A minibinder against a putative acetyltransferase from Moritella viscosa

Let's begin with a histidine. It sits on a helix of our target, a putative acetyltransferase from Moritella viscosa, and its ring offers a binder both a surface to lie against and nitrogens for hydrogen bonding. Our binder is a small protein of 77 residues.

Here is the target, which may be one domain of the full protein: MNIDIRKAESSGYASQLTQENMKVYYKARNLTWDPALFTANWHVFENKEVYFNAKRVGVLRLSFGDSNCYIRDVQIEPEYQGLGIGKQCLSYIVEYANMRNDIWIKLRVFAENPASNLYCRFGFKVLTESNGLIEMGLELNATSVHLSVFPSPPAL

And here is the starting binder: MKKEKEKETFDVGKYIIEIKQDGDMFMAVLQDKSDDSKLVAVVLDENGKVTRAPPSLKNNEELIKLIEELAKKFLKK

Computed backbone of the complex, before any changes:
């Protein structure tokens, strides 16, 4: 199973995929999809596209705070769900956040969205829940340096 | 020779607010200083009024007024 993560050059694919995947949750909550808000928020996030065997199959959107990586969106096309692609996306995010020396990866997910089960199995813990929206977090191991396991600079 | 700004950042109370023109989109980007997960954009019209906002912000009239004041200040340049 191999995925390739590439920078997204525009928002159109992500907007349409996210709208289609999330419409059932929006309808259940009487929420209206707003493409202009999606486009505005696109400009503030890091946006990636997910490829599986050279085919674009998904989108991954992140933002970053002080030592925090926020998963804003992970969307996989329905016919490619259940193949472990979501787990590989999470592994990519962990590696990326570790390279940045982030302490946490955090996200919000509707409680009825089956993706919540994927996050839980991957190791995310529930941090809070309000109005059916679950906030989850994965604590990354410590700082980038473990003095007991790495050679010190010569100045030691 | 007057230089036109494409963005300006304001550090105001609980928020860092960036007013910017990004292509055809006029917007405000809001960061809550106490919670770095609360990063969100709203859409502005040509007069600096908020025309699109997420549901979590629609009822915060004080914050919307602040955004619109900053947007008008940005536009006066």
């Amino acid at each position: 199973m191999n995925i390739d993560i590439r920078k997204a050059e525009s928002s159109g694919y992500a907007s349409q995929l996210t709208q289609e995947n999330m419409k059932v949750y929006y309808k259940a909550r009487n929420l209206t999809w707003d493409p202009a808000l999606f486009t505005a928020n696109w400009h503030v996030f890091e946006n990636k596209e997910v490829y599986f065997n050279a085919k674009r199959v998904g989108v991954l959107r992140l933002s970053f705070g002080d030592s925090n990586c926020y998963i804003r969106d992970v969307q996989i096309e329905p016919e490619y769900q259940g193949l472990g692609i979501g787990k590989q996306c999470l592994s990519y995010i962990v590696e990326y956040a570790n390279m940045r020396n982030d302490i946490w990866i955090k996200l919000r997910v509707f409680a009825e969205n089956p993706a919540s089960n994927l996050y839980c199995r991957f190791g995310f813990k529930v941090l809070t829940e309000s109005n059916g929206l679950i906030e989850m977090g994965l604590e990354l191991n410590a700082t980038s340096v473990h003095l007991s396991v790495f050679p010190s600079p010569p100045a030691l | 020779m007057k230089k036109e700004k494409e963005k300006e950042t304001f550090d105001v109370g609980k928020y860092i607010i960036e007013i910017k023109q990004d292509g055809d989109m006029f917007m405000a980007v809001l960061q809550d200083k106490s919670d770095d997960s609360k990063l969100v954009a709203v859409v502005l019209d040509e007069n600096g009024k908020v025309t699109r906002a997420p549901p979590s912000l629609k009822n915060n009239e004080e914050l919307i007024k602040l955004i619109e004041e900053l947007a008008k200040k940005f536009l006066k340049k």

That histidine is the target's His43. Its helix also presents Ala36, Leu37, Thr39, Ala40, Asn41 and Val44, a largely nonpolar face that the binder covers with its strands. Asp34 lies in a loop just before the helix. Elsewhere, a binder loop reaches a more polar patch made of the target's Gly65, Asp66, Asn68, Tyr70 and Arg72.

Every structure and every effect on binding that you will see is computed, and none is measured. Each candidate makes one or more substitutions in the current lead, meaning the best design so far, and is compared with it.

Candidate 1 is D36Y/S37Y, in the binder loop at the polar patch. Asp36 rests against the target's Gly65 and Tyr70 and hydrogen bonds to Asn68, Tyr70 and the backbone of Asp66. Ser37 also leans on Tyr70, and its backbone bonds to Tyr70 and Arg72. The candidate is predicted to bind far more weakly, and no reliable bound arrangement emerges. The aromatic rings may be too bulky for a loop that fits so closely, though we cannot divide the blame between them.

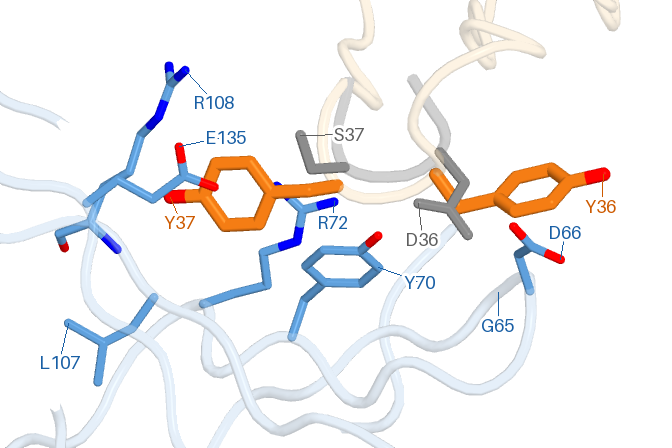
S37Y and D36Y near the target's Gly65, Asp66, Tyr70 and Arg72, with old side chains in gray, new ones in orange and target residues in blue. Only one of the repeated predictions is pictured each time, with dashes for its possible hydrogen bonds; the text goes by what most predictions agree on, which may be fewer bonds.

Candidate 2 is A53L/L70A. The binder's Ala53, in a loop, only grazes the target's Leu37, while its Leu70, in a helix, has no lasting contact with the target. This is a better predicted binder, and it becomes the current lead. Yet Leu53 still only grazes Leu37, and Ala70 stays out of the interface. Elsewhere, the binder's Met25 gains contact with Ala40, and its Asp36 loses the bond to Asn68. The binder may settle a little differently, but the contacts give no clear explanation, and neither substitution can claim the credit alone.

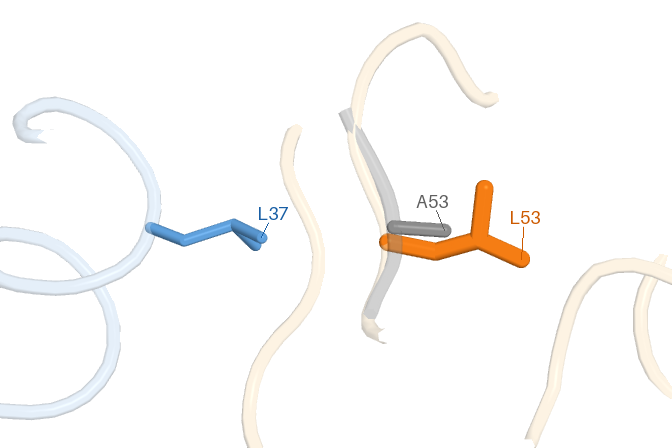
A53L beside the target's Leu37.

Candidate 3 reverses a charge with D36K. In the current lead, the binder's Asp36 lies against Gly65 and Tyr70 and bonds to Tyr70 and the Asp66 backbone. Predicted binding is essentially unchanged, so we keep the aspartate. The lysine still touches Gly65, gives up the hydrogen bonds and the Tyr70 contact, and forms a salt bridge with Asp66. It looks like an even trade between different polar interactions.

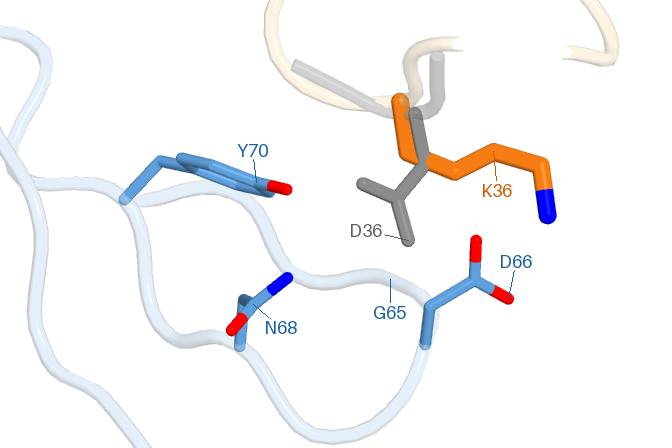
D36K with the target's Gly65, Asp66, Asn68 and Tyr70.

Candidate 4 is V29F/D36L. Val29, on the binder's third strand, meets the target's Val44, and Asp36 has the polar contacts we just saw. The pair is expected to reduce affinity sharply, and the complex cannot be modelled with confidence. Phenylalanine could crowd Val44, and a leucine side chain can make neither hydrogen bonds nor a salt bridge. Either could be responsible.

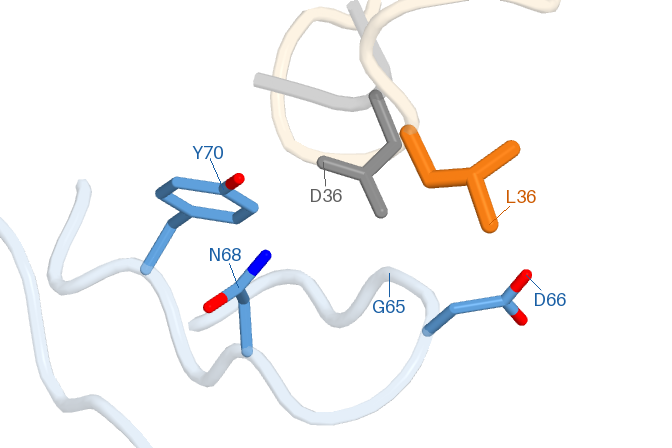
D36L, laid onto the earlier design's pose, with the target's Gly65, Asp66, Asn68 and Tyr70.

Candidate 5 is M25L, also on the third strand, where the methionine spreads across the target's Ala36, Thr39 and Ala40. It scores about level with the current lead, and Met25 stays. Leucine keeps Thr39 and Ala40 but no longer reaches Ala36. Apparently another nonpolar side chain of similar size covers enough of this helix face.

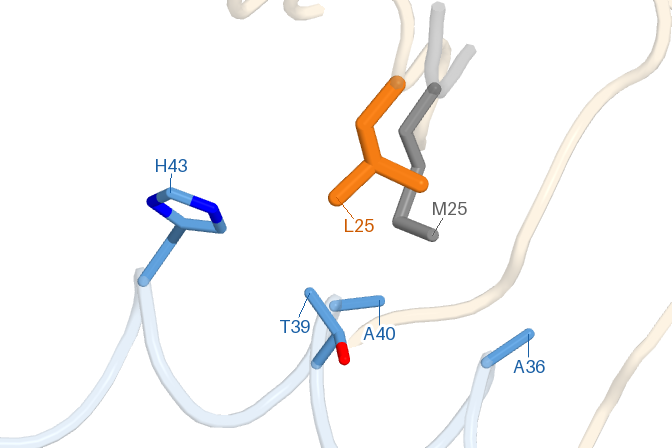
M25L over the target's Ala36, Thr39, Ala40 and His43.

Candidate 6 is K38D/L53W, both in binder loops. Lys38 just brushes the target's Arg72, as Leu53 does the target's Leu37. The predicted effect is strongly negative. That is surprising when you look at Asp38, which lies against Tyr70 and forms salt bridges with Arg72 and Arg108. But it also comes close to the like charge of the target's Glu135, and Trp53 adds bulk while still hardly touching Leu37. Repulsion or that bulk may be the cost. Notice that new salt bridges do not guarantee a better prediction.

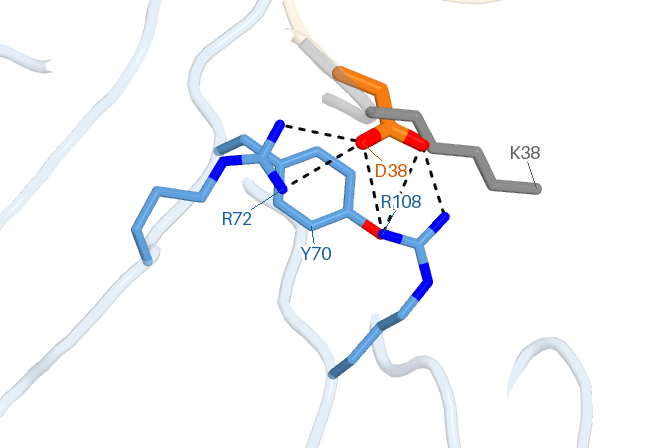
K38D, with the old binder laid onto the new pose, near the target's Tyr70, Arg72 and Arg108.

Candidate 7 is R52V. This loop arginine of the binder makes a salt bridge with the target's Asp34 and lies against Ala36. The candidate is a much poorer predicted binder. Valine touches Ala36 and Leu37, so nonpolar contact survives, but the salt bridge is gone. Since this is the only substitution, we can reasonably infer that a long, positive side chain reaching Asp34 matters here.

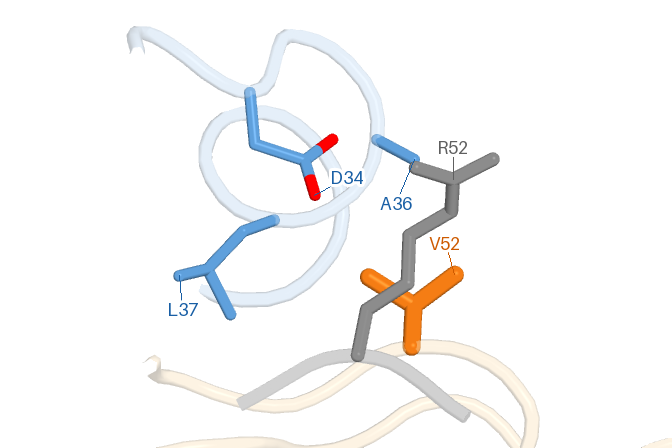
R52V beside the target's Asp34, Ala36 and Leu37.

Candidate 8 is K38E, returning to the binder lysine that skims the target's Arg72. It scores far below the current lead and yields no dependable pose. Both candidates with an acid at position 38 have now fared badly, and this time there is no second substitution to blame. Negative charge may be unwelcome despite the target's arginines, perhaps because of its Glu135 or the binder's own Asp36. Without a pose, that remains a guess.

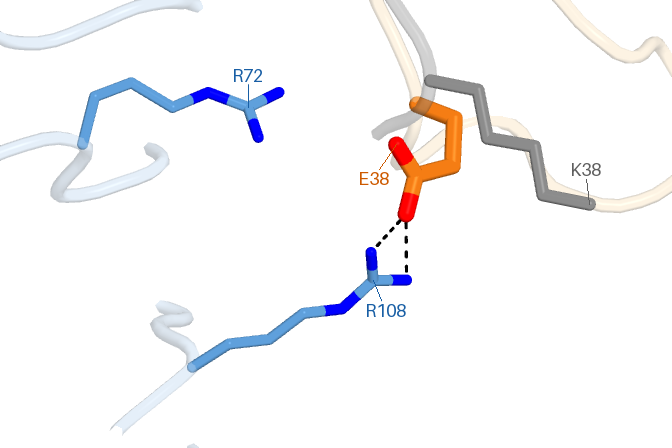
K38E near the target's Arg72 and Arg108.

Candidate 9 brings us to the histidine with D22Q. Asp22, on the binder's second strand, touches the target's His43 and hydrogen bonds to it. The candidate is predicted to bind more tightly, and we carry it forward as the current lead. Glutamine keeps the contact with His43 but loses the hydrogen bond, so the contacts alone do not explain the gain. Possibly a neutral amide costs less than a carboxylate to draw out of water beside the ring.

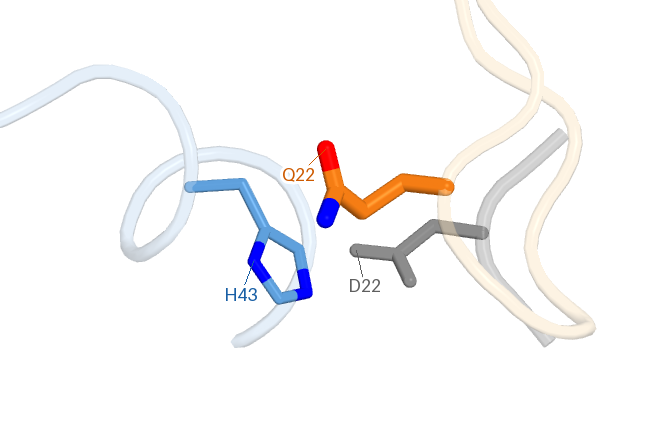
D22Q next to the target's His43.

Candidate 10 is M27Y/D36E. Met27, on the binder's third strand, sits against the target's Ala40 and His43, while Asp36 contacts Gly65, Asp66 and Tyr70. The predicted effect is negative. Tyr27 touches the same residues as the methionine, and Glu36 keeps the aspartate's interactions and adds a bond to Asn68. No lost contact accounts for this. A rigid ring at 27 or a longer acid at 36 might fit with some strain.

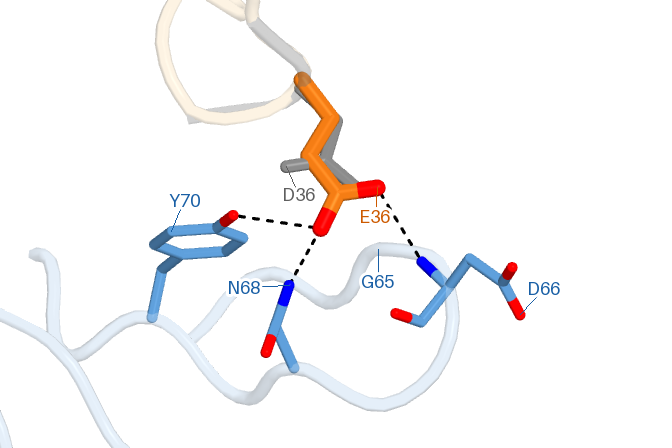
D36E with the target's Gly65, Asp66, Asn68 and Tyr70.

Candidate 11 is K20P, on the binder's second strand, where the lysine makes no persistent contact with the target. It is predicted to bind much more weakly, with no trustworthy placement on the target. The likely trouble lies within the binder. Proline lacks a backbone amide hydrogen and restricts the chain's shape, so it could disrupt the sheet that presents the binding residues.

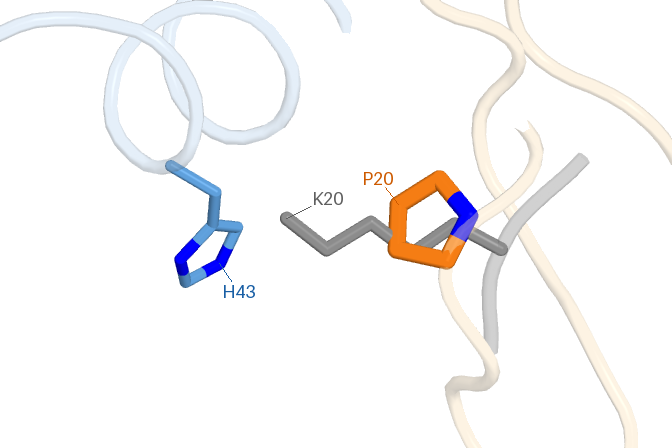
K20P, laid onto the earlier design's pose, near the target's His43.

Candidate 12 is M27W, replacing the binder methionine that rests on Ala40 and His43. It scores well below the current lead. Tryptophan makes only glancing contact with Ala40 and loses His43, and the binder's Gln22 loses His43 as well. The large ring probably cannot settle where methionine does and disturbs its neighbour. That would also fit the earlier candidate with tyrosine here.

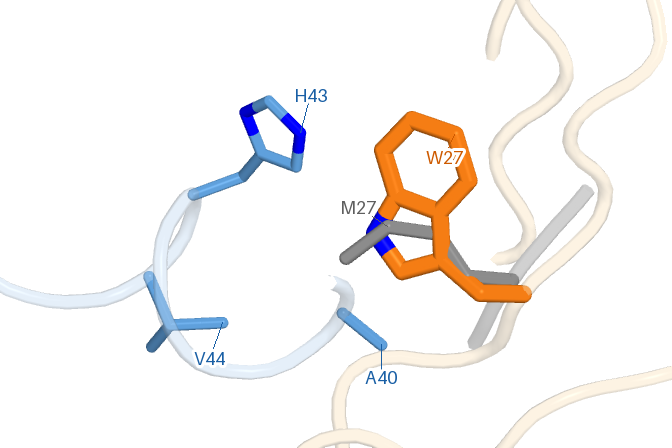
M27W facing the target's Ala40, His43 and Val44.

Candidate 13 adds a methyl group with S37T. In the current lead, the binder's Ser37 leans on Tyr70, bonds through its backbone to Arg72, and also hydrogen bonds to the target's Arg108. The substitution is expected to reduce affinity. Threonine retains the Tyr70 and Arg72 contacts but drops the bond to Arg108. Its branch may turn the hydroxyl away, suggesting that space is limited, as the tyrosine tried here also hinted.

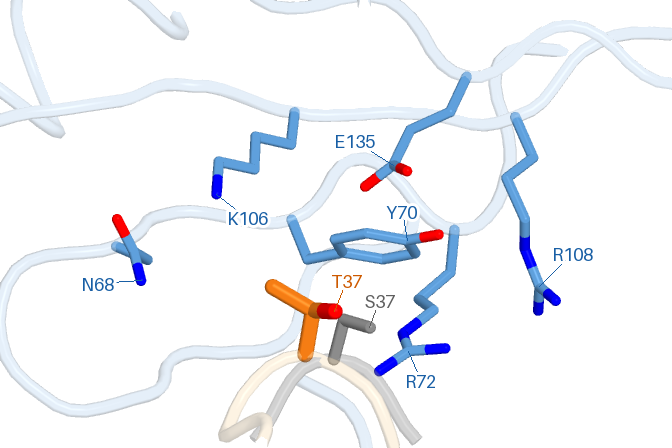
S37T among the target's Asn68, Tyr70, Arg72 and Arg108.

Candidate 14 is K20I/M27L. The binder's Lys20 has no stable partner on the target, whereas Met27 contacts Ala40 and His43. This is a far poorer predicted binder, and its position on the target is unresolved. Branched leucine may not follow the path of flexible methionine, or isoleucine may be a poor exchange for a long, charged side chain. We cannot separate the two.

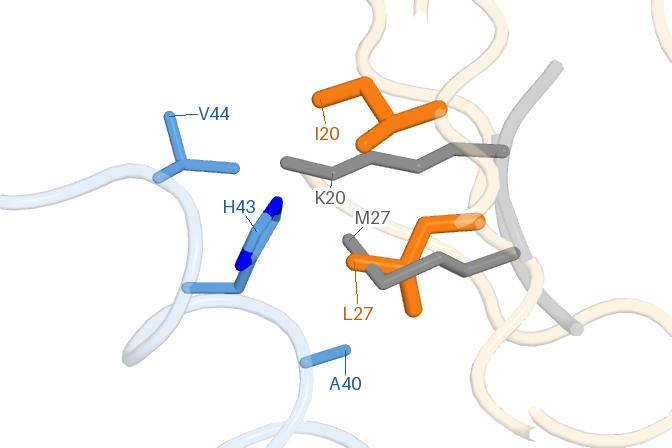
M27L and K20I near the target's Ala40, His43 and Val44.

Candidate 15 is K20R, at that same binder lysine with no regular target contact. It is expected to enhance affinity and takes over as the current lead. Arginine hydrogen bonds to the backbone of His43. Its longer reach and broad guanidinium group plausibly find a carbonyl that lysine does not hold, while the charge and the strand are preserved.

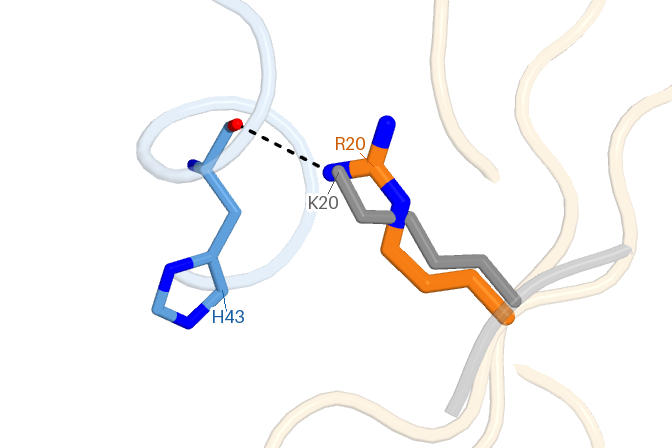
K20R beside the target's His43.

Candidate 16 is L39V/P54G, both in binder loops. Leu39 sits against the target's Val44, and Pro54 against the target's Leu37. The candidate scores below the current lead. Val39 merely skirts Val44, Phe45, Ser63 and Arg72, and Gly54 scarcely reaches Leu37. The binder's Arg52 also shifts its packing from Asp34 to Leu37. Both smaller residues give up close nonpolar contact, and glycine may loosen the loop, so either could contribute.

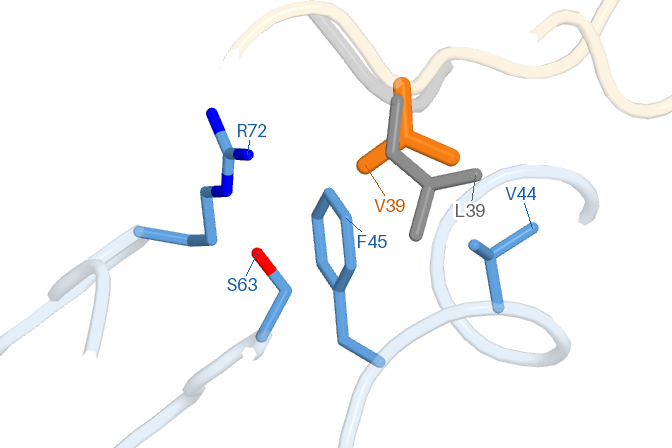
L39V among the target's Val44, Phe45, Ser63 and Arg72.

Candidate 17 is M25E, at the binder methionine covering Ala36, Thr39 and Ala40. Its predicted effect is large and negative. Glutamate leaves those residues to touch and hydrogen bond with His43, and the binder's Gln22 loses its own contact with the histidine. Since leucine was tolerated here, the likely lesson is that this position needs to cover the nonpolar face, and a hydrogen bond does not compensate.

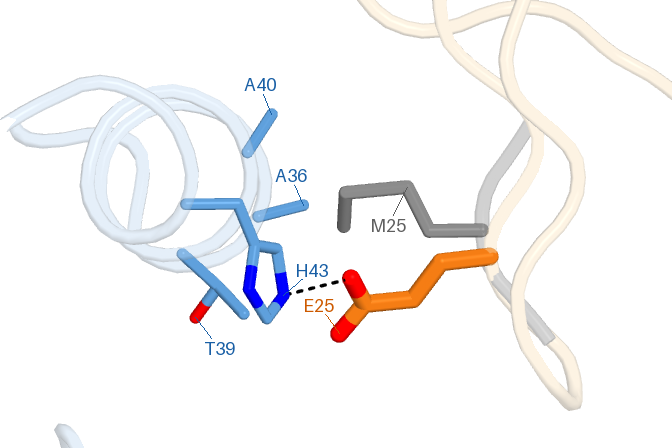
M25E near the target's Ala36, Thr39, Ala40 and His43.

The best design overall is therefore candidate 15, which carries K20R/D22Q/A53L/L70A. It is predicted to bind far more tightly than the starting design, and its interface is modelled with confidence.

Here is its sequence: MKKEKEKETFDVGKYIIEIRQQGDMFMAVLQDKSDDSKLVAVVLDENGKVTRLPPSLKNNEELIKLIEEAAKKFLKK

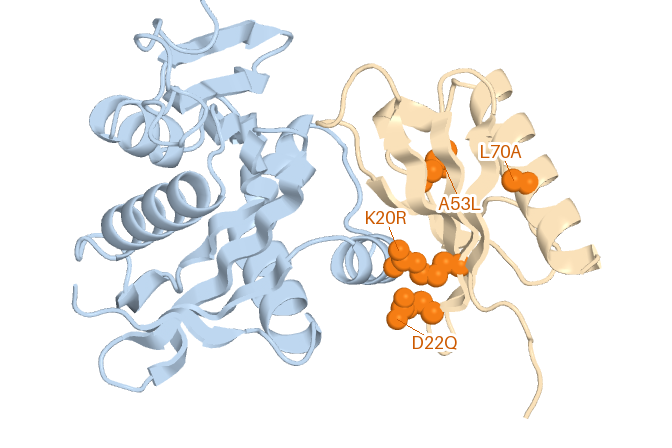
The whole final complex, with the target in pale blue, the binder in pale orange and side chains that differ from the start as orange spheres.

So what does this target want? On its helix, the predictions favor nonpolar side chains of moderate size: methionine or leucine at binder position 25, methionine at 27, and Val29 and Leu39 against the target's Val44. The binder's Ala41, Val43, Pro54 and Pro55 extend that surface, though none is tested alone. Around the target's His43, they favor neutral glutamine at 22 and arginine at 20, reaching the backbone. Opposite the target's Asp34, they favor keeping Arg52 and its salt bridge.

At the polar patch, the predictions favor a small serine at binder position 37 and accept either aspartate or lysine at 36. They argue against acids at 25 and 38, tryptophan at 27 and proline in the strand at 20. Less certainly, because those substitutions come in pairs, they also discourage aromatic bulk at 29, 36 and 37, and smaller residues at 39 and 54.